# A nanobody against the ATP synthase epsilon chain

The target, the ATP synthase epsilon chain from Alphaproteobacteria: MAETESIFVKILTPEKPFLVKEVSSVEVPAQNGPYLVLPRRAPAMKLLKQGVIVLTEEGKTERYLTTDGVIKIRDNGCTILVKEALNVEDVNLDEIKKRLAVFEEKENRGEPLEAPEIKKKAFLQAAVGYFEKRTVP

The starting nanobody (VHH), numbered sequentially along its chain: EVKLVESGGGLVQPGGSLRLSCAASGSISSYRAMGWYRQTPGKQRDLVADINSNGITDYGDSVKGRFTISRDNTKNTVYLQMNSLKPEDTAVYYCYGYSYGGVFYWGQGTQVTVSS

The site spanned the target's strand residues Ser24, Ser25, Glu27, Tyr35, Leu36 and Thr56, the loop from Leu38 to Pro43, the loop at Glu58 and Gly59, and the N-terminus. The nanobody met it with its three CDR loops and part of its framework. All structures and binding effects described here were computed, not measured. Each variant was built on and compared with the template, the best design up to that point.

## The CDR3 aromatics and CDR2

Y98F+F104L altered two CDR3 residues. Tyr98 had lain against the target's Ser24, Ser25, Leu36 and Leu38 and hydrogen-bonded to Ser25, while Phe104 had rested on its Glu5, Leu38 and Pro39. Predicted affinity fell sharply, and no reliable binding mode emerged. The lost hydroxyl, the smaller side chain at 104, or both may have been responsible.

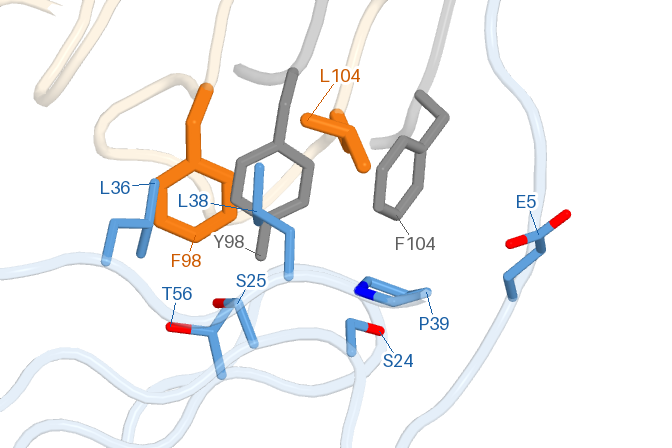
Y98F+F104L near the target's Ser25, Leu38 and Pro39, with old side chains in gray, new ones in orange and target residues in blue. Each close-up shows one of several predicted models, with close polar atoms joined by dashes; the text goes by what most predictions agree on, which may be fewer bonds.

In CDR2, N52L+I56V replaced Asn52, which had no consistent partner, and Ile56, which grazed the target's Pro34. The variant scored far below the template and could not be placed with confidence. The sparse original contacts did not explain so large a loss.

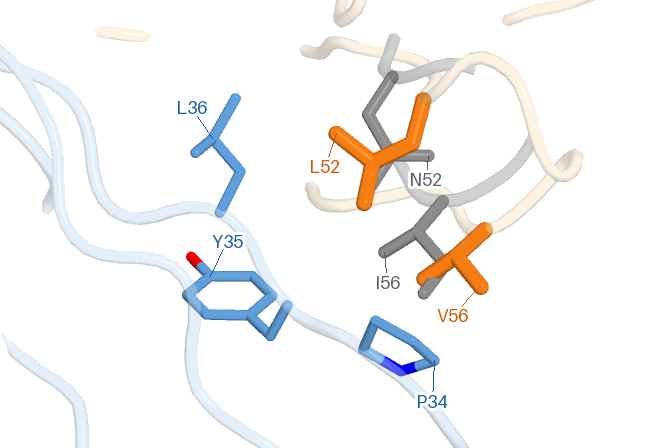
N52L+I56V beside the target's Pro34, Tyr35 and Leu36.

D58N neutralized a CDR2 aspartate that had formed a hydrogen bond with the target's Tyr35 and a salt bridge with its Arg41. Predicted affinity was much lower, and the complex became uncertain. Asparagine keeps the size of aspartate and can still hydrogen-bond, so the charge was probably what mattered.

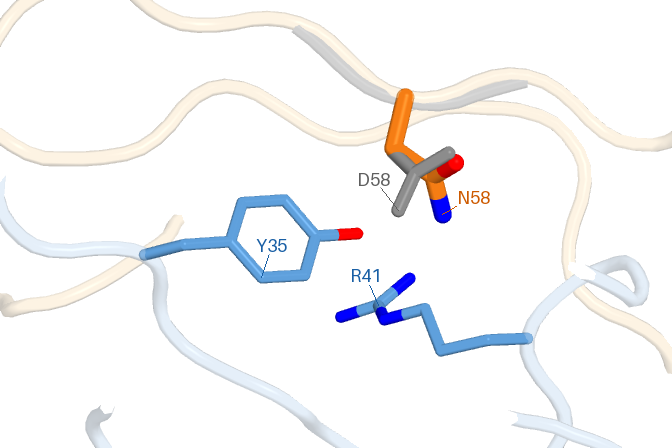
D58N laid onto the template's pose, with the target's Tyr35 and Arg41.

Y98T exchanged the ring that covered the target's Ser24, Ser25, Leu36 and Leu38 for a short, branched side chain. This variant scored well below the template, with no dependable pose. Threonine has a hydroxyl too, but it presumably could neither span the patch nor reach Ser25.

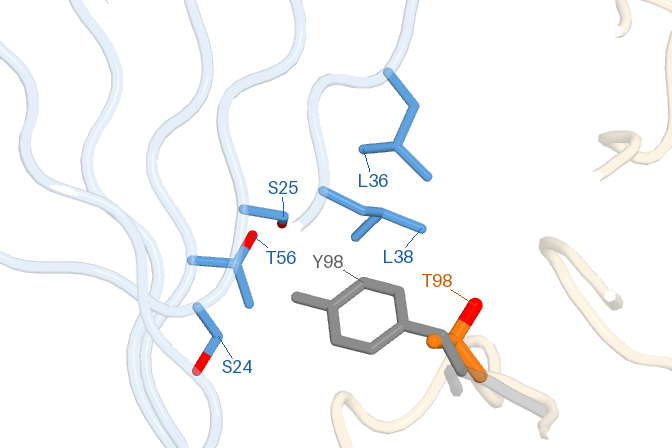
Y98T superimposed on the template's pose, near the target's Ser24, Ser25, Leu36 and Leu38.

F104R put a positive charge where the phenyl ring had met the target's Glu5, Leu38 and Pro39. Predicted affinity decreased steeply, and the binding mode was unresolved. Although Glu5 offered an opposite charge, the leucine and proline apparently needed a nonpolar partner.

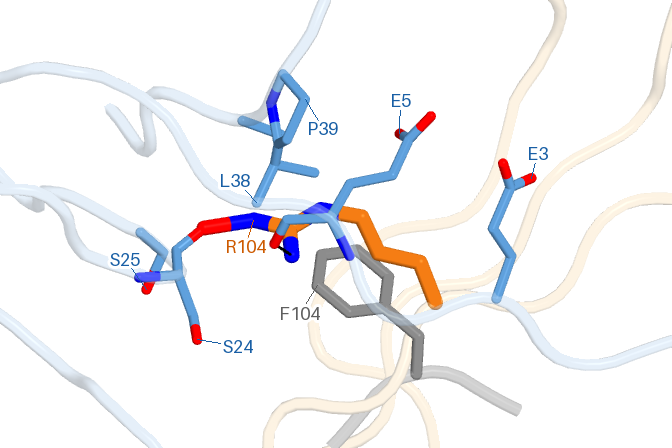
F104R among the target's Glu3, Glu5, Leu38 and Pro39.

## The CDR3 loop and the CDR1 arginine

Y96S+G101V changed Tyr96, which had leaned on the target's Leu38, and Gly101, whose backbone had hydrogen-bonded to that of the target's Gly59. A large fall in predicted affinity followed, leaving no credible pose. Serine may have left a gap, or valine may have excluded a loop conformation open to glycine; the pair did not distinguish these possibilities.

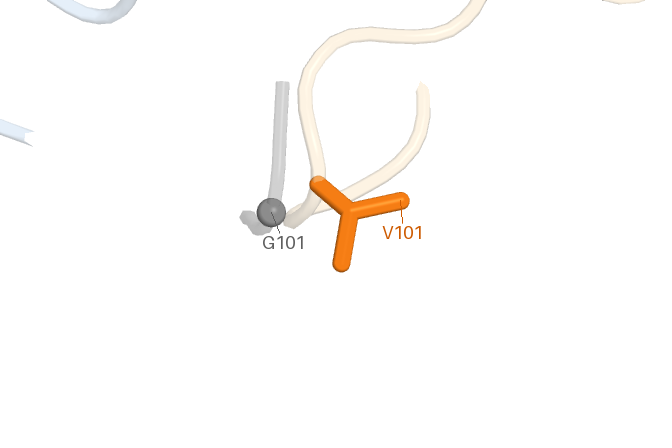
G101V, with no target residue near enough to be drawn.

R32K+Y98R combined another change at Tyr98, the partner of the target's Ser25 and neighboring leucines, with one in CDR1. There, Arg32 had formed a salt bridge with the target's Glu27, hydrogen-bonded to Ser25 and Thr56, and lain against Leu36. The variant scored far below the template and lacked a trustworthy pose. Disturbed polar bonds or a new charge beside the leucines could each have contributed.

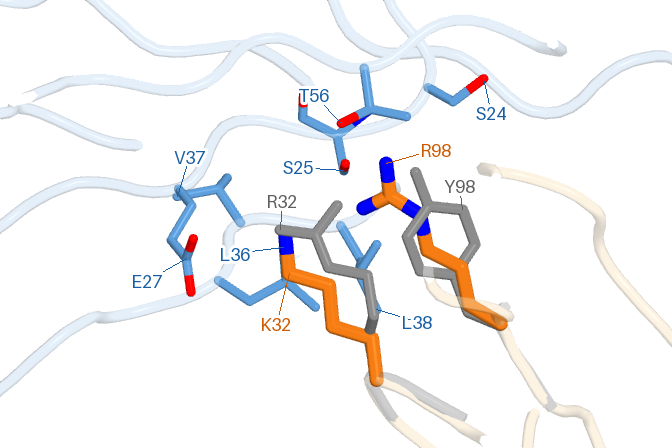
R32K+Y98R overlaid on the template's pose, with the target's Ser25, Glu27, Leu36, Leu38 and Thr56.

Y100H+V103K replaced Tyr100, which only brushed the target's Thr56, and Val103, which sat against its Glu58. Predicted affinity rose, and the variant became the template. Neither new side chain held a steady contact, so the cause was unclear. Lysine may have benefited from the target's nearby glutamates at longer range, but the two changes were not tested separately.

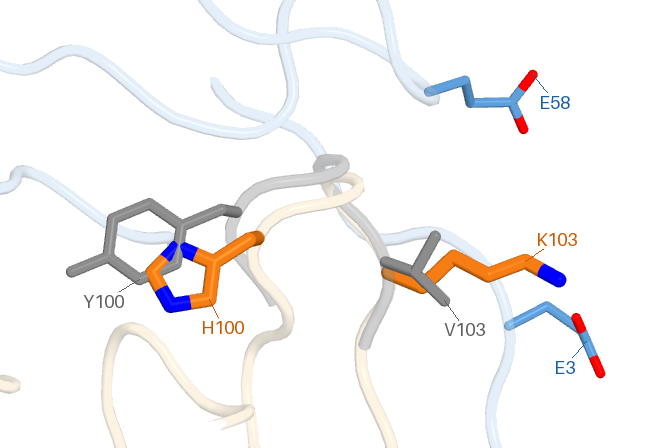
Y100H+V103K with the target's Glu3 and Glu58.

R32G+F104Y removed the side chain that engaged the target's Glu27, Leu36 and Thr56, and added a hydroxyl to the ring on its Glu5, Leu38 and Pro39. Against the new template, predicted affinity was far lower, and no pose was convincing. Losing the arginine was a plausible cause, though the hydroxyl may also have fitted poorly.

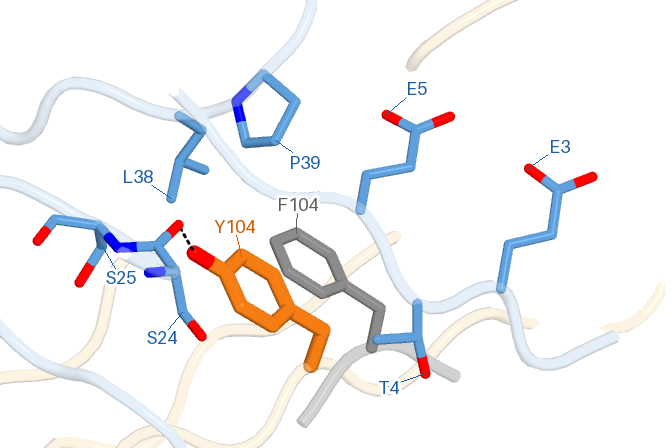
F104Y near the target's Glu5, Ser24, Leu38 and Pro39.

Y96W+F104Y enlarged two rings that had both touched the target's Leu38. Predicted affinity again fell a long way, with the nanobody's placement left in doubt. Crowding around the leucine was a possible reason, but neither change could be singled out.

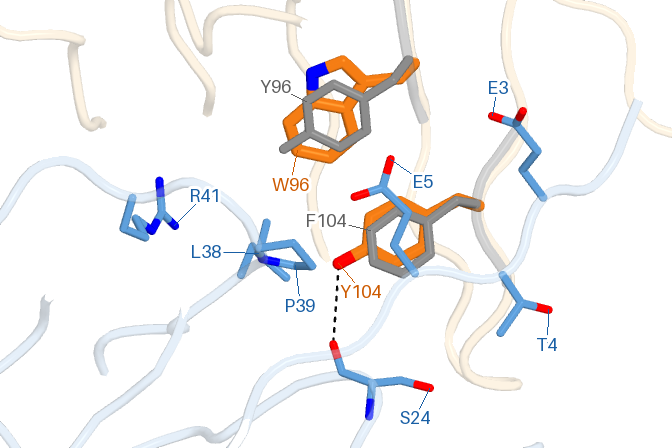
Y96W+F104Y around the target's Leu38, Pro39 and Arg41.

R32K, now alone, kept the positive charge of the arginine that had bonded to the target's Glu27 and Thr56. The variant scored below the template. Lys32 merely skimmed Ser25, Leu36 and Thr56, and the salt bridge was gone. Charge alone seemed insufficient: arginine's longer reach and flat guanidinium group probably let it serve several partners at once.

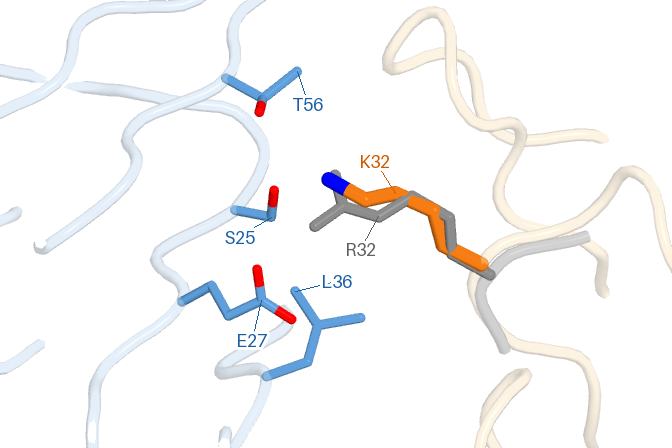
R32K facing the target's Ser25, Glu27, Leu36 and Thr56.

Y98I+Y105L made two CDR3 tyrosines aliphatic. Tyr98 had packed and hydrogen-bonded at the target's Ser25, whereas Tyr105 had no lasting contact. Predicted affinity decreased greatly, and no well-defined complex was obtained. Given the result with Y98T, position 98 was the likelier source.

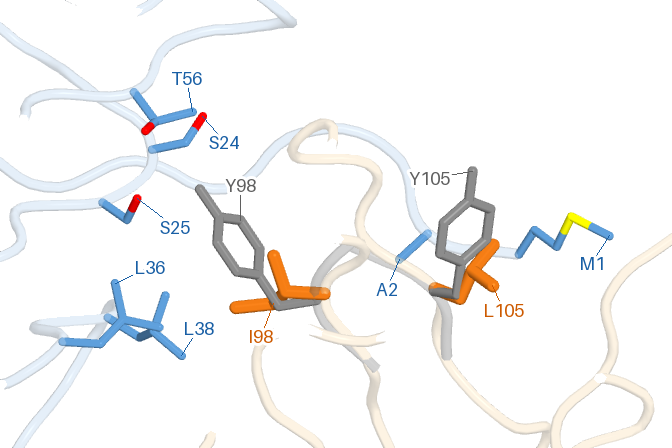
Y98I+Y105L laid onto the template's pose, with the target's Ala2, Ser25, Leu36 and Leu38.

## Around the target's 34–42 segment and the interface rim

I56N+Y96M changed Ile56, in light contact with the target's Pro34 and Tyr35, and Tyr96, which rested on its Leu38. Predicted affinity increased, and both changes were carried forward. Asn56 only grazed Pro34, and Met96 did the same at Leu38. Elsewhere, however, the nanobody's Asp58, Asp61 and Phe104 gained packing against the target's Arg41, Ala42 and Ser24, respectively. The pair may have let the surfaces settle together more closely.

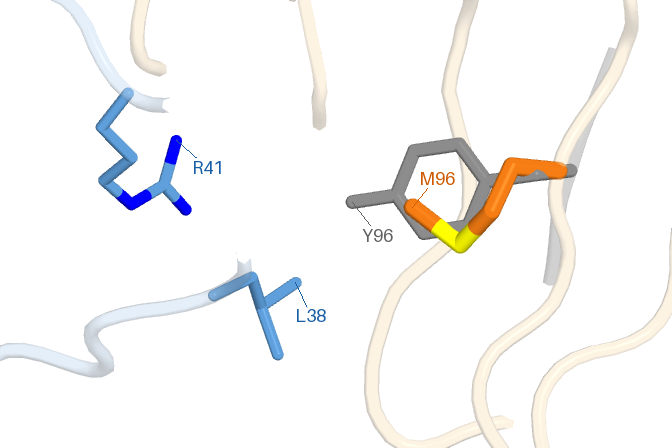
Y96M beside the target's Leu38 and Arg41.

Y59E+G102D introduced acids at Tyr59, which lightly touched the target's Ala42, and at Gly102, whose backbone hydrogen-bonded to its Ser24. The variant scored far below the template. Glu59 found no stable partner, while Asp102 packed against the target's Thr56 and hydrogen-bonded to Ser24 and the backbone of Glu58 and Gly59. The nanobody's Arg32 and Trp106 gained hydrogen bonds to Ser25 and Glu3, but Arg32 lost its salt bridge with Glu27, and Asp61 left Ala42. The new bonds apparently did not repay those losses, and added negative charge may have suited this acidic region poorly.

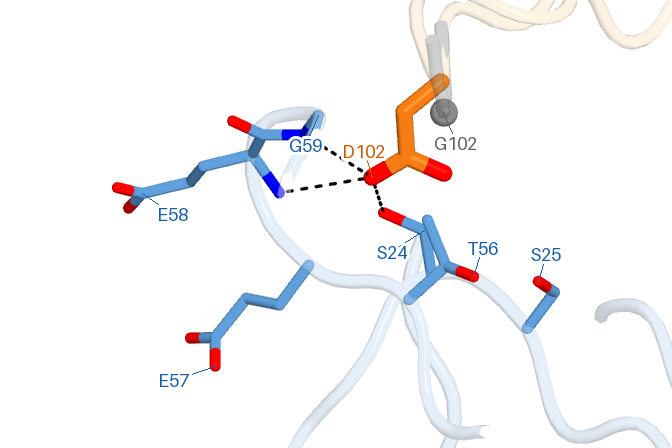
G102D among the target's Ser24, Thr56, Glu58 and Gly59.

D58E+Y105W lengthened the acid that engaged the target's Tyr35 and Arg41 and enlarged the ring that by now lay on its Ala2. Predicted affinity was lower. Trp105 stayed on Ala2, and the nanobody's Glu58 kept the packing and the hydrogen bond to Tyr35. The salt bridge with Arg41 disappeared, however, as did the contact between the nanobody's Asp61 and Ala42. The longer acid probably misplaced its charge, although the tryptophan could have contributed.

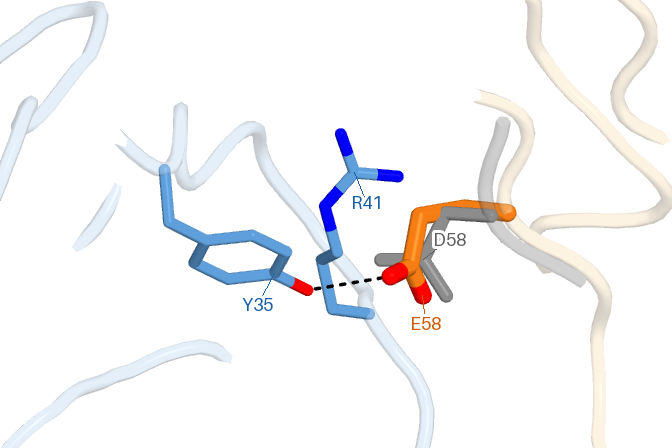
D58E with the target's Tyr35 and Arg41.

R32F substituted a nonpolar ring for the arginine that engaged the target's Glu27, Thr56 and Leu36. Predicted affinity fell heavily, and no pose could be relied on. Phenylalanine might suit the leucine, but it offers neither a charge nor a hydrogen-bond donor, which probably explained a larger loss than with lysine.

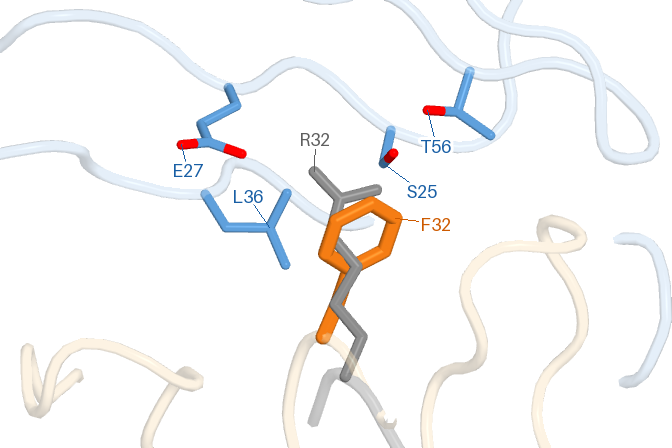
R32F near the target's Glu27, Leu36 and Thr56.

D50N neutralized a CDR2 aspartate that, like Asp58, had formed a salt bridge with the target's Arg41. The variant scored above the template and replaced it. Asn50 gave up the bridge and packed against Leu38, while the nanobody's Asp58 lost packing on Arg41 and its Tyr98 lost packing on Leu36. Since Asp58 still paired with the arginine, the second charge may have been dispensable, and a neutral amide is cheaper to bury beside a leucine.

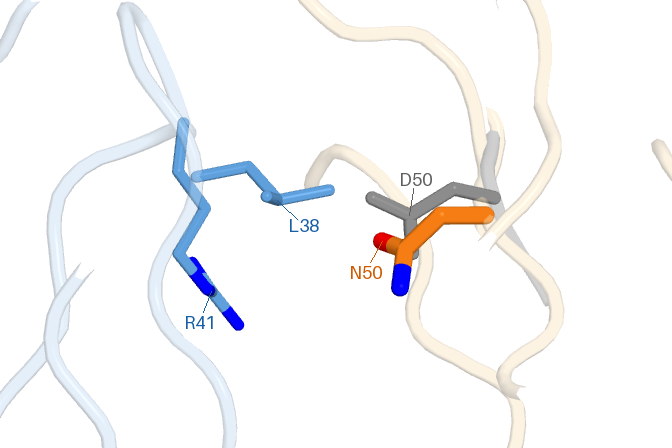
D50N with the target's Leu38 and Arg41.

N52W placed a bulky indole at Asn52, which in this template lay against the target's Leu36. Predicted affinity was much lower, and the binding mode was no longer clear. The position probably had little room for a large hydrophobic group, a reading also compatible with N52L+I56V.

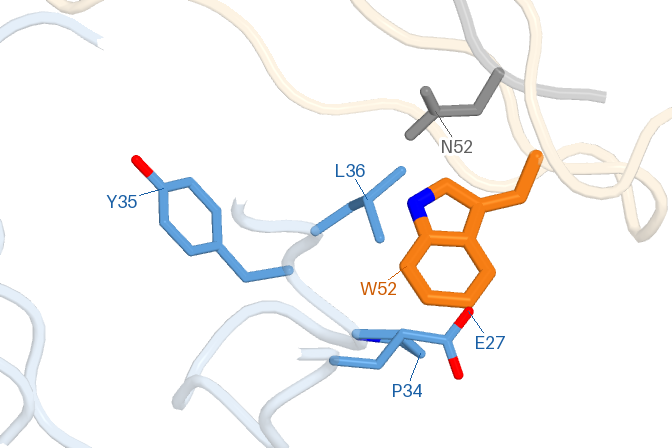
N52W beside the target's Glu27, Pro34, Tyr35 and Leu36.

## The whole interface

The best design carried D50N+I56N+Y96M+Y100H+V103K. It scored far above the starting nanobody, and its interface was modelled with confidence.

Its sequence: EVKLVESGGGLVQPGGSLRLSCAASGSISSYRAMGWYRQTPGKQRDLVANINSNGNTDYGDSVKGRFTISRDNTKNTVYLQMNSLKPEDTAVYYCMGYSHGGKFYWGQGTQVTVSS

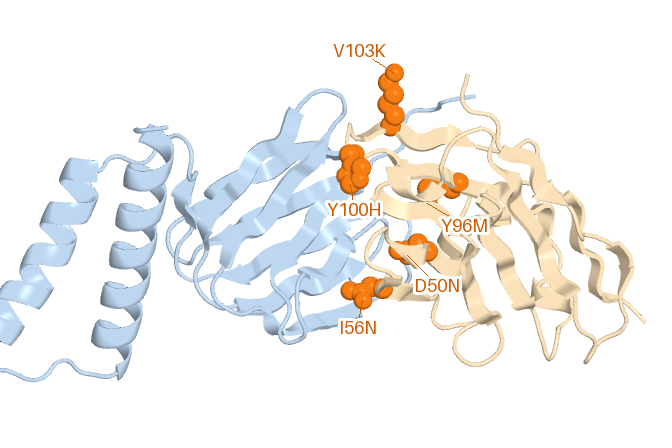
The final complex, with the target in pale blue, the nanobody in pale orange and side chains that differ from the start as orange spheres.

The predictions favored keeping the nanobody's Arg32 opposite the target's Glu27 and Thr56, and its short acid Asp58 opposite Tyr35 and Arg41. They also favored two aromatics around the target's Leu38: Tyr98, with its hydroxyl bonded to Ser25, and the nonpolar Phe104, extending to Pro39. Every variant that altered any of these four positions had lower predicted affinity.

Backbone hydrogen bonds completed the modelled interface. The nanobody's Gly101 and Gly102 bonded to the target's Gly59 and Ser24, its Phe104 and Trp106 to the N-terminal residues, and its framework residues Tyr37, Arg45 and Leu47 to Pro39 and Arg40.

Predicted gains came from the surrounding positions: a neutral amide at 50 beside the target's Leu38, Asn56 together with Met96, and His100 together with Lys103, which in the final model rested on the target's Glu58. The predictions argued against bulk at 52, a charge at 104 and, less certainly, side chains in place of glycines 101 and 102. Extra hydrogen bonds were not favored when they came with the loss of the salt bridge from Arg32.